Q: What is the target?

A: It is a cyclic nucleotide-binding domain-containing protein from Rhodobacterales. The site spans strands and adjoining loops, mixing charged and hydrophobic side chains.

Q: The target sequence is: MAREQEPITVQKGQWIELTNSDVSILTFQVLEGEVEILRSAVQPAGAEKRGWLYGAGEGERAVALDEIAATGGARVWALGMSFPDAIVLVDHA

The starting antibody Fv is: VH: EVQLVESGGGLVQPGGSLRLSCAASGFSLSTGSVHWVRQAPGKGLEWVAVIYTDTGSTAYADSVKGRFTISADTSKNTAYLQMNSLRAEDTAVYYCARRFYAGGEMKIYWGQGTLVTVSS VL: DIQMTQSPSSLSASVGDRVTITCRASQDIIFFLAWYQQKPGKAPKLLIYSADTLQSGVPSRFSGSGSGTDFTLTISSLQPEDFATYYCQQDYGKTRTFGQGTKVEIK

Co-folded model of the target and the binder:
Amino acid sequence: MAREQEPITVQKGQWIELTNSDVSILTFQVLEGEVEILRSAVQPAGAEKRGWLYGAGEGERAVALDEIAATGGARVWALGMSFPDAIVLVDHA
Amino acid sequence: EVQLVESGGGLVQPGGSLRLSCAASGFSLSTGSVHWVRQAPGKGLEWVAVIYTDTGSTAYADSVKGRFTISADTSKNTAYLQMNSLRAEDTAVYYCARRFYAGGEMKIYWGQGTLVTVSS
Amino acid sequence: DIQMTQSPSSLSASVGDRVTITCRASQDIIFFLAWYQQKPGKAPKLLIYSADTLQSGVPSRFSGSGSGTDFTLTISSLQPEDFATYYCQQDYGKTRTFGQGTKVEIK
């Protein structure tokens, strides 16, 4: 199975899903800007702050979902923390 | 040792120009943002400008837009504030601050400030 | 431009008092709000970012709360080293804006 990497633009103040299906692991890297990363079954509330903060050059390689800050579920979201928009590279599961 | 050092402040006449420098040592300016913040004597803090060093994106306070230009030279690990068409109300101590995320938290380092006096 | 209104502009307090300072934004800034402390002749010091996250090395007597437009900085038991000027700053927009500051003085 070939790995696919997809850059995702994350606007400041908006929660954007990094996942496109339920996952058990996630690989991502912040290419530009800054984000908060949260595992949540549904789109988090705009003021949700339970996520972990990542800056450019930071990320996780094959991180198990139970090691990601969470409110539940098997989906992972990013909240934009910067102008200009953040760019997150995600390795699809 | 992590350090930010501002330089280039001084006395200048109204309408004149100055370039401030913010030199970093002990860490890289290649990511995150660099800000300029000023404080007029006896007054509060006023944010002036930002550059995001990874993208080169900038923003300015309305009070300085069109007159000031922030830039960075990551090869020299230095940020700059070019100040043109200076006015008396630009008299202040100018601080640079480097803001970035590391280890899951936001970090900020400040310089000591450099005084700019705009006076005839 | 996002305006930040701090209240009060100054206050007098005694060591051991509980002190609260409020900050109101002219629009919803979610949680993108920082609190700074500044002593005369010094650069500002970050206390709290993202409305309620305490910076490393800041004493636990400092706390922040709020989201949206209304934010509060609390000092639970004022210490001698806490007499200073405090600023909120919005970190939501393309620009940043400080509040006008709150001077905390000894009573």

How should I read the results?

A: Every structure and binding outcome here is computed, not measured. Numbering runs sequentially along each chain, without an antibody scheme.

Q: What does light-chain Tyr92Phe, in CDR-L3, do?

A: Predicted binding is about unchanged, so the starting design stays. Both residues hydrogen-bond to target Lys12 through their backbone, which suggests the hydroxyl is dispensable.

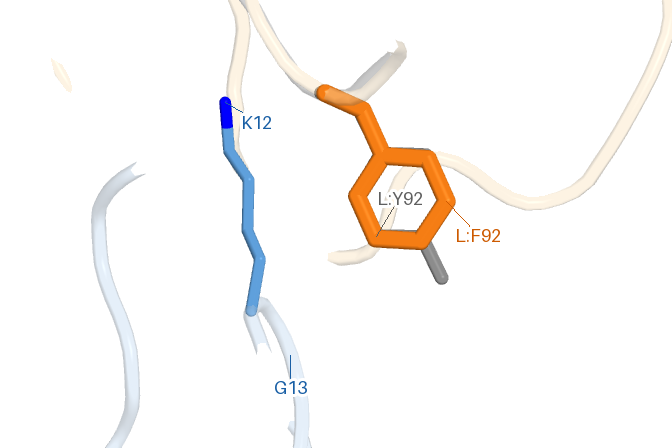
Light-chain Tyr92Phe near target Lys12 and Gly13, with the old side chain gray, the new one orange and target residues blue. Throughout, dashed lines are the polar contacts of just the one model drawn; the text goes by what most predictions agree on, which may be fewer bonds.

Q: What about heavy-chain Tyr101Glu + light-chain Thr53Tyr + light-chain Phe31Tyr?

A: This design is predicted to bind far worse and is dropped. Originally, heavy-chain Tyr101 in CDR-H3 rests against target Glu34 and Leu53. Light-chain Phe31 in CDR-L1 touches target Ala47, Lys49, Leu79 and Met81, while light-chain Thr53 in CDR-L2 hydrogen-bonds to that lysine. The variant has no reliable pose, and this step cannot apportion blame.

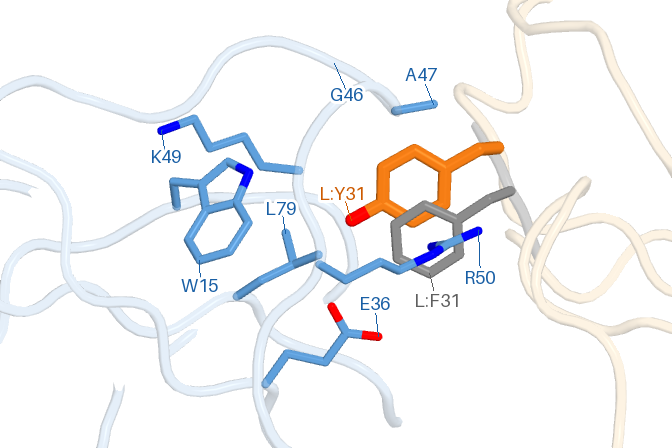
Light-chain Phe31Tyr near target Ala47, Lys49 and Leu79.

Q: And light-chain Asp52Tyr, in CDR-L2?

A: Expected affinity stays about level, and aspartate remains. A salt bridge to target Lys49 gives way to a hydrogen bond with the target's Ala47 backbone and packing against Ala47 and Arg50. Light-chain Ile30 loses its contact with that alanine. Gains and losses may cancel.

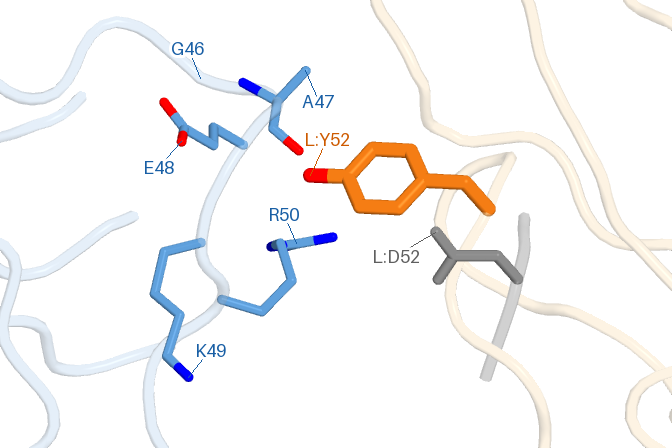
Light-chain Asp52Tyr beside target Ala47, Lys49 and Arg50.

Q: How does heavy-chain Tyr101Glu fare alone?

A: It is expected to reduce affinity sharply and is discarded. The new pose is uncertain, but replacing a ring with a negative charge beside target Glu34 plausibly costs packing and adds repulsion. This swap alone could account for the earlier combined loss.

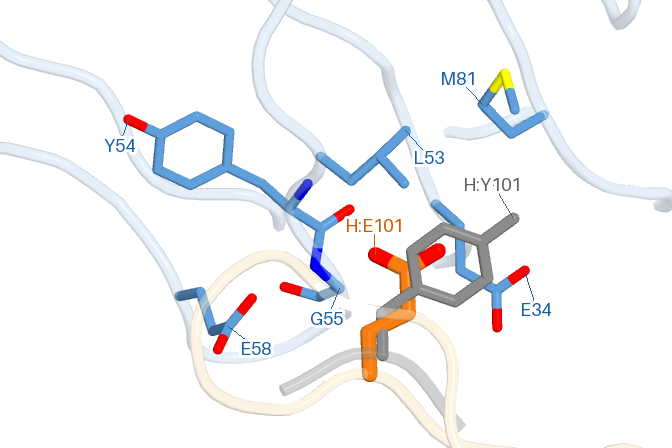
Heavy-chain Tyr101Glu laid onto the earlier design's pose, near target Glu34 and Leu53.

Q: What happens with light-chain Phe31Gly?

A: It is predicted to bind worse, so the start remains the best design so far. The model cannot place this variant confidently, though glycine presumably forfeits the ring's packing against target Leu79, Met81 and their neighbours.

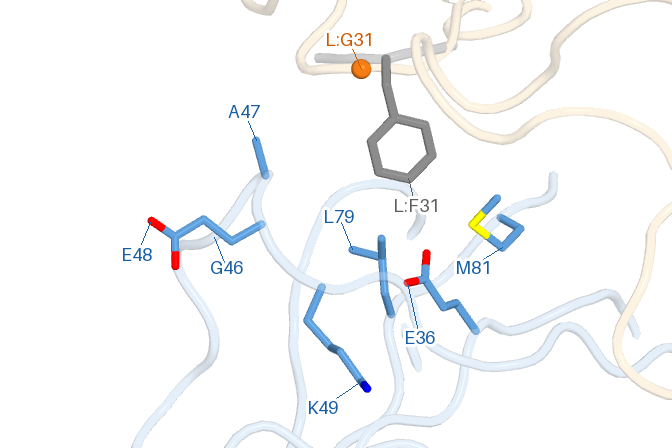
Light-chain Phe31Gly near target Ala47, Leu79 and Met81.

Q: And heavy-chain Tyr52Leu, in CDR-H2?

A: That swap is expected to reduce affinity and is left behind. Tyrosine lies against target Phe83 and Pro84 and hydrogen-bonds to the Phe83 backbone. Leucine lacks both ring and hydroxyl, a likely explanation, although no dependable pose supports it.

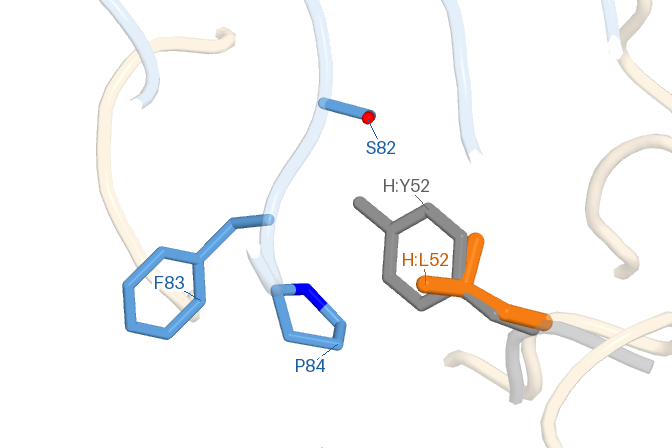
Heavy-chain Tyr52Leu beside target Ser82, Phe83 and Pro84.

Q: What does light-chain Phe31His do?

A: It is predicted to bind better and becomes the best design so far. In place of phenylalanine's packing, histidine hydrogen-bonds to target Glu36 and Arg50 and leans against the arginine. Neighbouring light-chain Phe32 gains contact with target Leu79. A ring that can donate and accept hydrogen bonds appears to suit this charged patch.

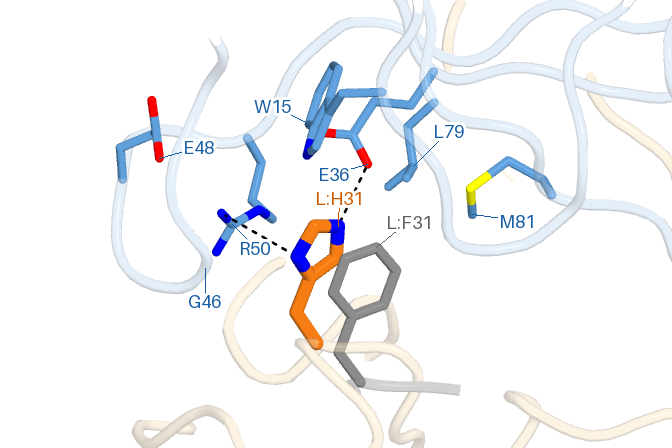
Light-chain Phe31His near target Glu36, Arg50 and Leu79.

Q: What about heavy-chain Glu105Leu + light-chain Leu33Phe + light-chain Lys94Glu?

A: Together they are expected to enhance affinity, and all carry forward. Before and after, heavy-chain 105 in CDR-H3 only grazes target Leu53, light-chain 33 in CDR-L1 makes no consistent target contact, and light-chain 94 in CDR-L3 rests on target Phe83. These contacts do not explain the gain, and no single swap can be credited.

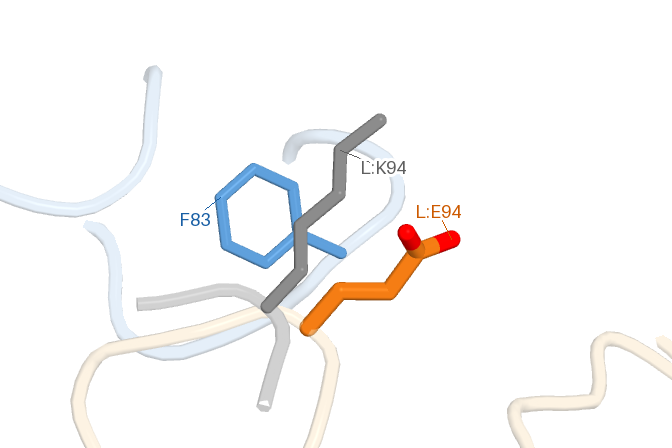
Light-chain Lys94Glu beside target Phe83.

Q: How does heavy-chain Tyr101Phe fare?

A: This design is predicted to bind better, making it the best design so far. The ring loses a hydrogen bond to target Glu34, keeps its packing against Glu34, Leu53 and Tyr54, and adds Met81. The ring seems to be what matters, and the hydroxyl may cost more to bury than it repays.

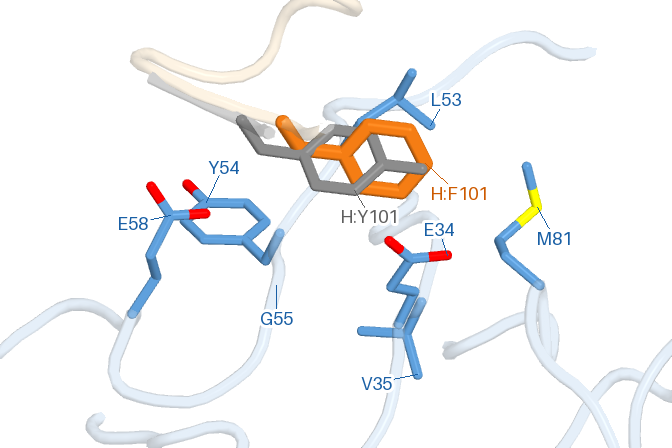
Heavy-chain Tyr101Phe among target Glu34, Leu53, Tyr54 and Met81.

Q: And heavy-chain Gly104Phe, in CDR-H3?

A: Predicted binding is worse, so glycine stays. Its backbone hydrogen-bonds to the backbone of target Leu53. Phenylalanine trades that bond for packing against target Trp52 and Tyr54, apparently a poor exchange.

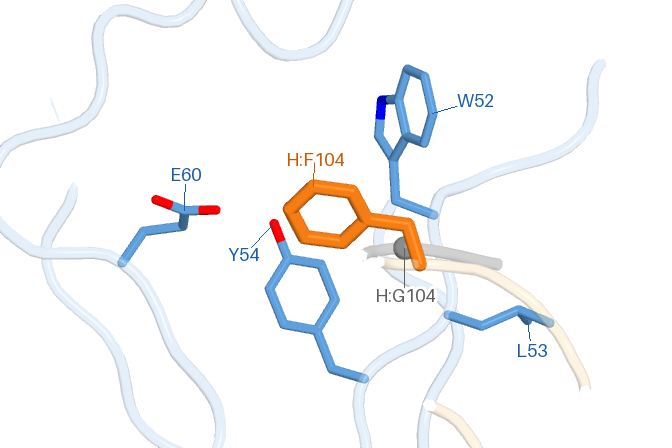
Heavy-chain Gly104Phe near target Trp52, Leu53 and Tyr54.

Q: What about heavy-chain Gly104Trp?

A: It too is expected to reduce affinity and is not kept. Tryptophan contacts target Trp52 and Tyr54 and hydrogen-bonds to the latter, while the heavy-chain Gly103 backbone gains a bond to target Glu58. Yet the backbone bond to target Leu53 again disappears. Glycine may allow a close approach that bulky residues prevent.

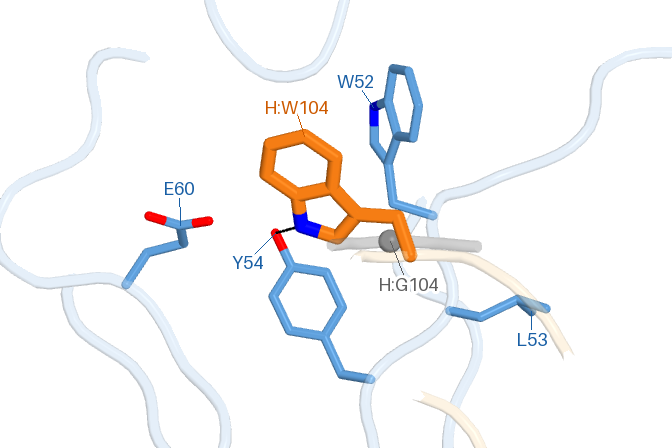
Heavy-chain Gly104Trp near target Trp52, Leu53 and Tyr54.

Q: What comes of heavy-chain Ser57Val + Gly104Met + Met106Trp?

A: The combination is predicted to bind far worse and is dropped. Valine in CDR-H2 sits more firmly against target Phe83 and Pro84. In CDR-H3, however, position 104 loses its backbone bond to target Leu53, and position 106 shifts from that leucine to target Glu34. CDR-H2 also loses contacts with target Glu32, Gly33 and Ser82. The glycine swap probably contributes, but its share is unknown.

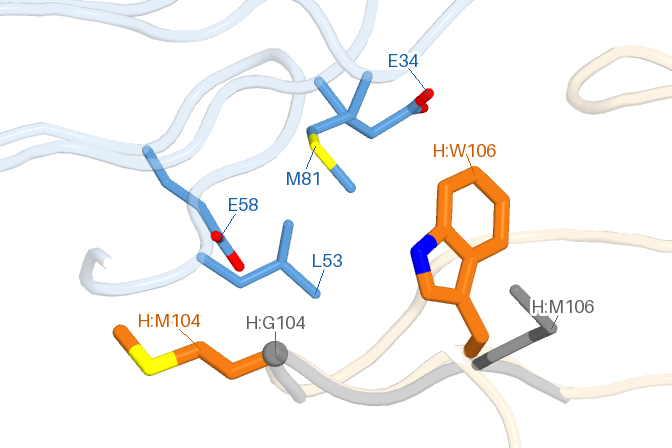
Heavy-chain Gly104Met + Met106Trp near target Glu34, Leu53 and Glu58, with the old binder laid onto the new pose.

Q: What does light-chain His31Leu do?

A: It is expected to reduce affinity greatly, so histidine stays. In the best design so far, histidine hydrogen-bonds to target Glu36 and the Gly46 backbone and rests against Arg50. Leucine only contacts target Ala47, and light-chain Asp52 loses a salt bridge to target Arg50. Hydrophobic bulk seems a poor substitute for this polar network.

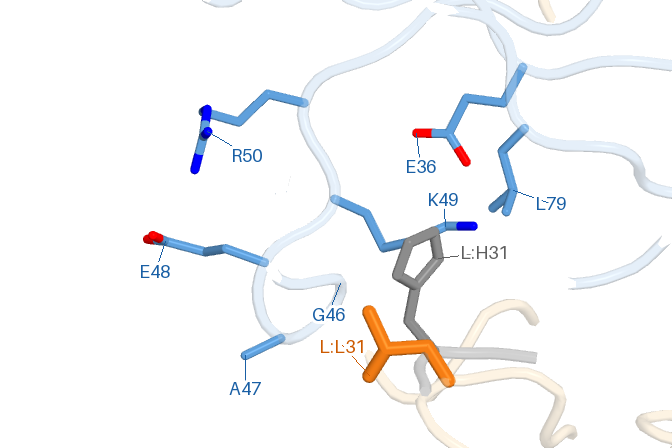
Light-chain His31Leu near target Glu36, Gly46, Ala47 and Arg50.

Q: And light-chain Arg96Tyr, in CDR-L3?

A: Predicted affinity hardly moves, and arginine is retained. Tyrosine replaces a positive charge close to target Lys12 with a hydrogen bond, and heavy-chain Tyr52 regains its bond to the target's Phe83 backbone. Both look helpful, so the contacts leave this outcome unexplained.

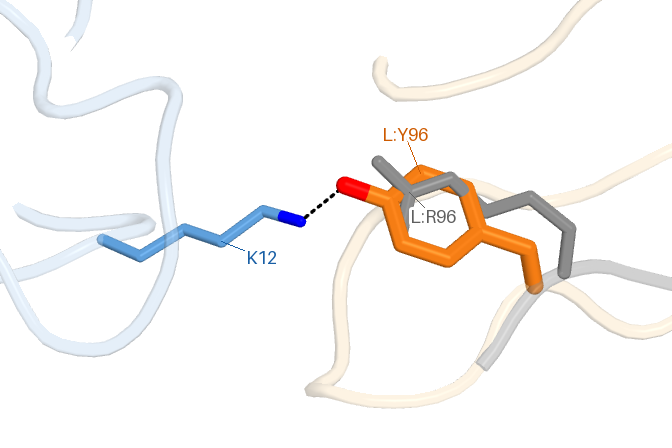
Light-chain Arg96Tyr beside target Lys12.

Q: What about heavy-chain Phe101Tyr + heavy-chain Leu105Glu + light-chain Glu94Lys?

A: Restoring these starting residues is expected to reduce affinity, so none is restored. All keep the same target partners, and even tyrosine now reaches target Met81, so contacts do not explain the loss. It agrees with the earlier preference for phenylalanine without isolating any swap.

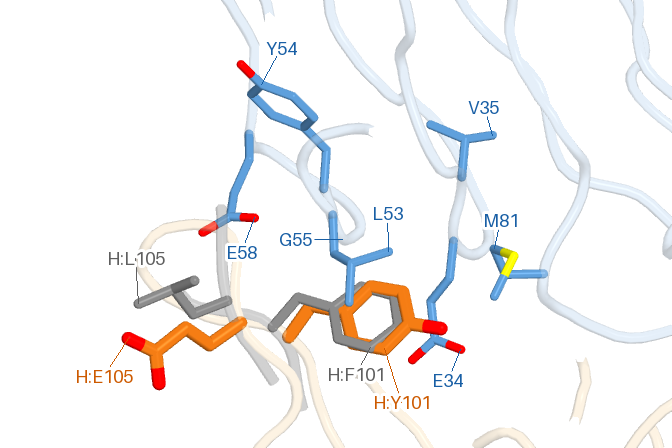
Heavy-chain Phe101Tyr + Leu105Glu near target Glu34, Leu53 and Met81.

Q: How does heavy-chain Phe101Ser fare?

A: It is predicted to bind far worse and is discarded. Serine still touches target Leu53 and Tyr54 and adds hydrogen bonds to Glu58 and the Gly55 backbone, but packing against Glu34 and Met81 disappears. Light-chain Tyr49 also loses contact with target Leu53. The new bonds apparently cannot replace the ring.

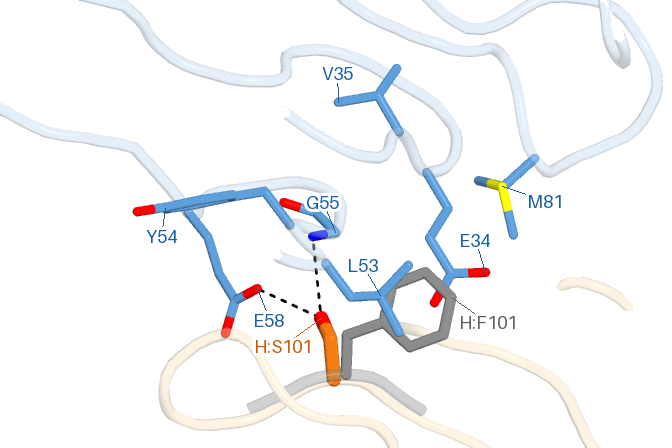
Heavy-chain Phe101Ser among target Glu34, Gly55, Glu58 and Met81.

Q: Which design is best overall?

A: It carries heavy-chain Tyr101Phe + Glu105Leu and light-chain Phe31His + Leu33Phe + Lys94Glu. It is predicted to bind far better than the start, with a confidently modelled interface.

Its sequence is: VH: EVQLVESGGGLVQPGGSLRLSCAASGFSLSTGSVHWVRQAPGKGLEWVAVIYTDTGSTAYADSVKGRFTISADTSKNTAYLQMNSLRAEDTAVYYCARRFFAGGLMKIYWGQGTLVTVSS VL: DIQMTQSPSSLSASVGDRVTITCRASQDIIHFFAWYQQKPGKAPKLLIYSADTLQSGVPSRFSGSGSGTDFTLTISSLQPEDFATYYCQQDYGETRTFGQGTKVEIK

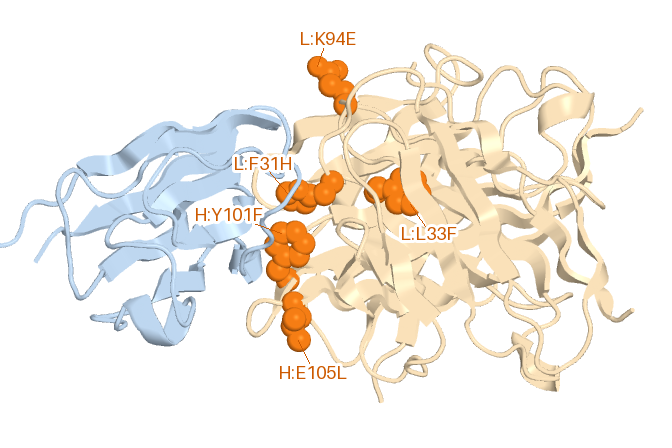
The whole final complex, with the target pale blue, the binder pale orange and side chains that differ from the start as orange spheres.

Q: What does this target want from a binder?

A: The predictions favor an aromatic ring, preferably phenylalanine, at heavy-chain 101, against target Glu34, Leu53, Tyr54 and Met81. They favor histidine at light-chain 31 for the polar patch around target Glu36 and Arg50, glycine at heavy-chain 104 for backbone pairing with target Leu53, and tyrosine over leucine at heavy-chain 52. Heavy-chain Leu105 with light-chain Phe33 and Glu94 is supported only as a group. Light-chain positions 52, 92 and 96 tolerate the swaps tried.

The predictions disfavor glutamate or serine at heavy-chain 101, bulk at heavy-chain 104, and glycine or leucine at light-chain 31, even where such swaps bring new contacts.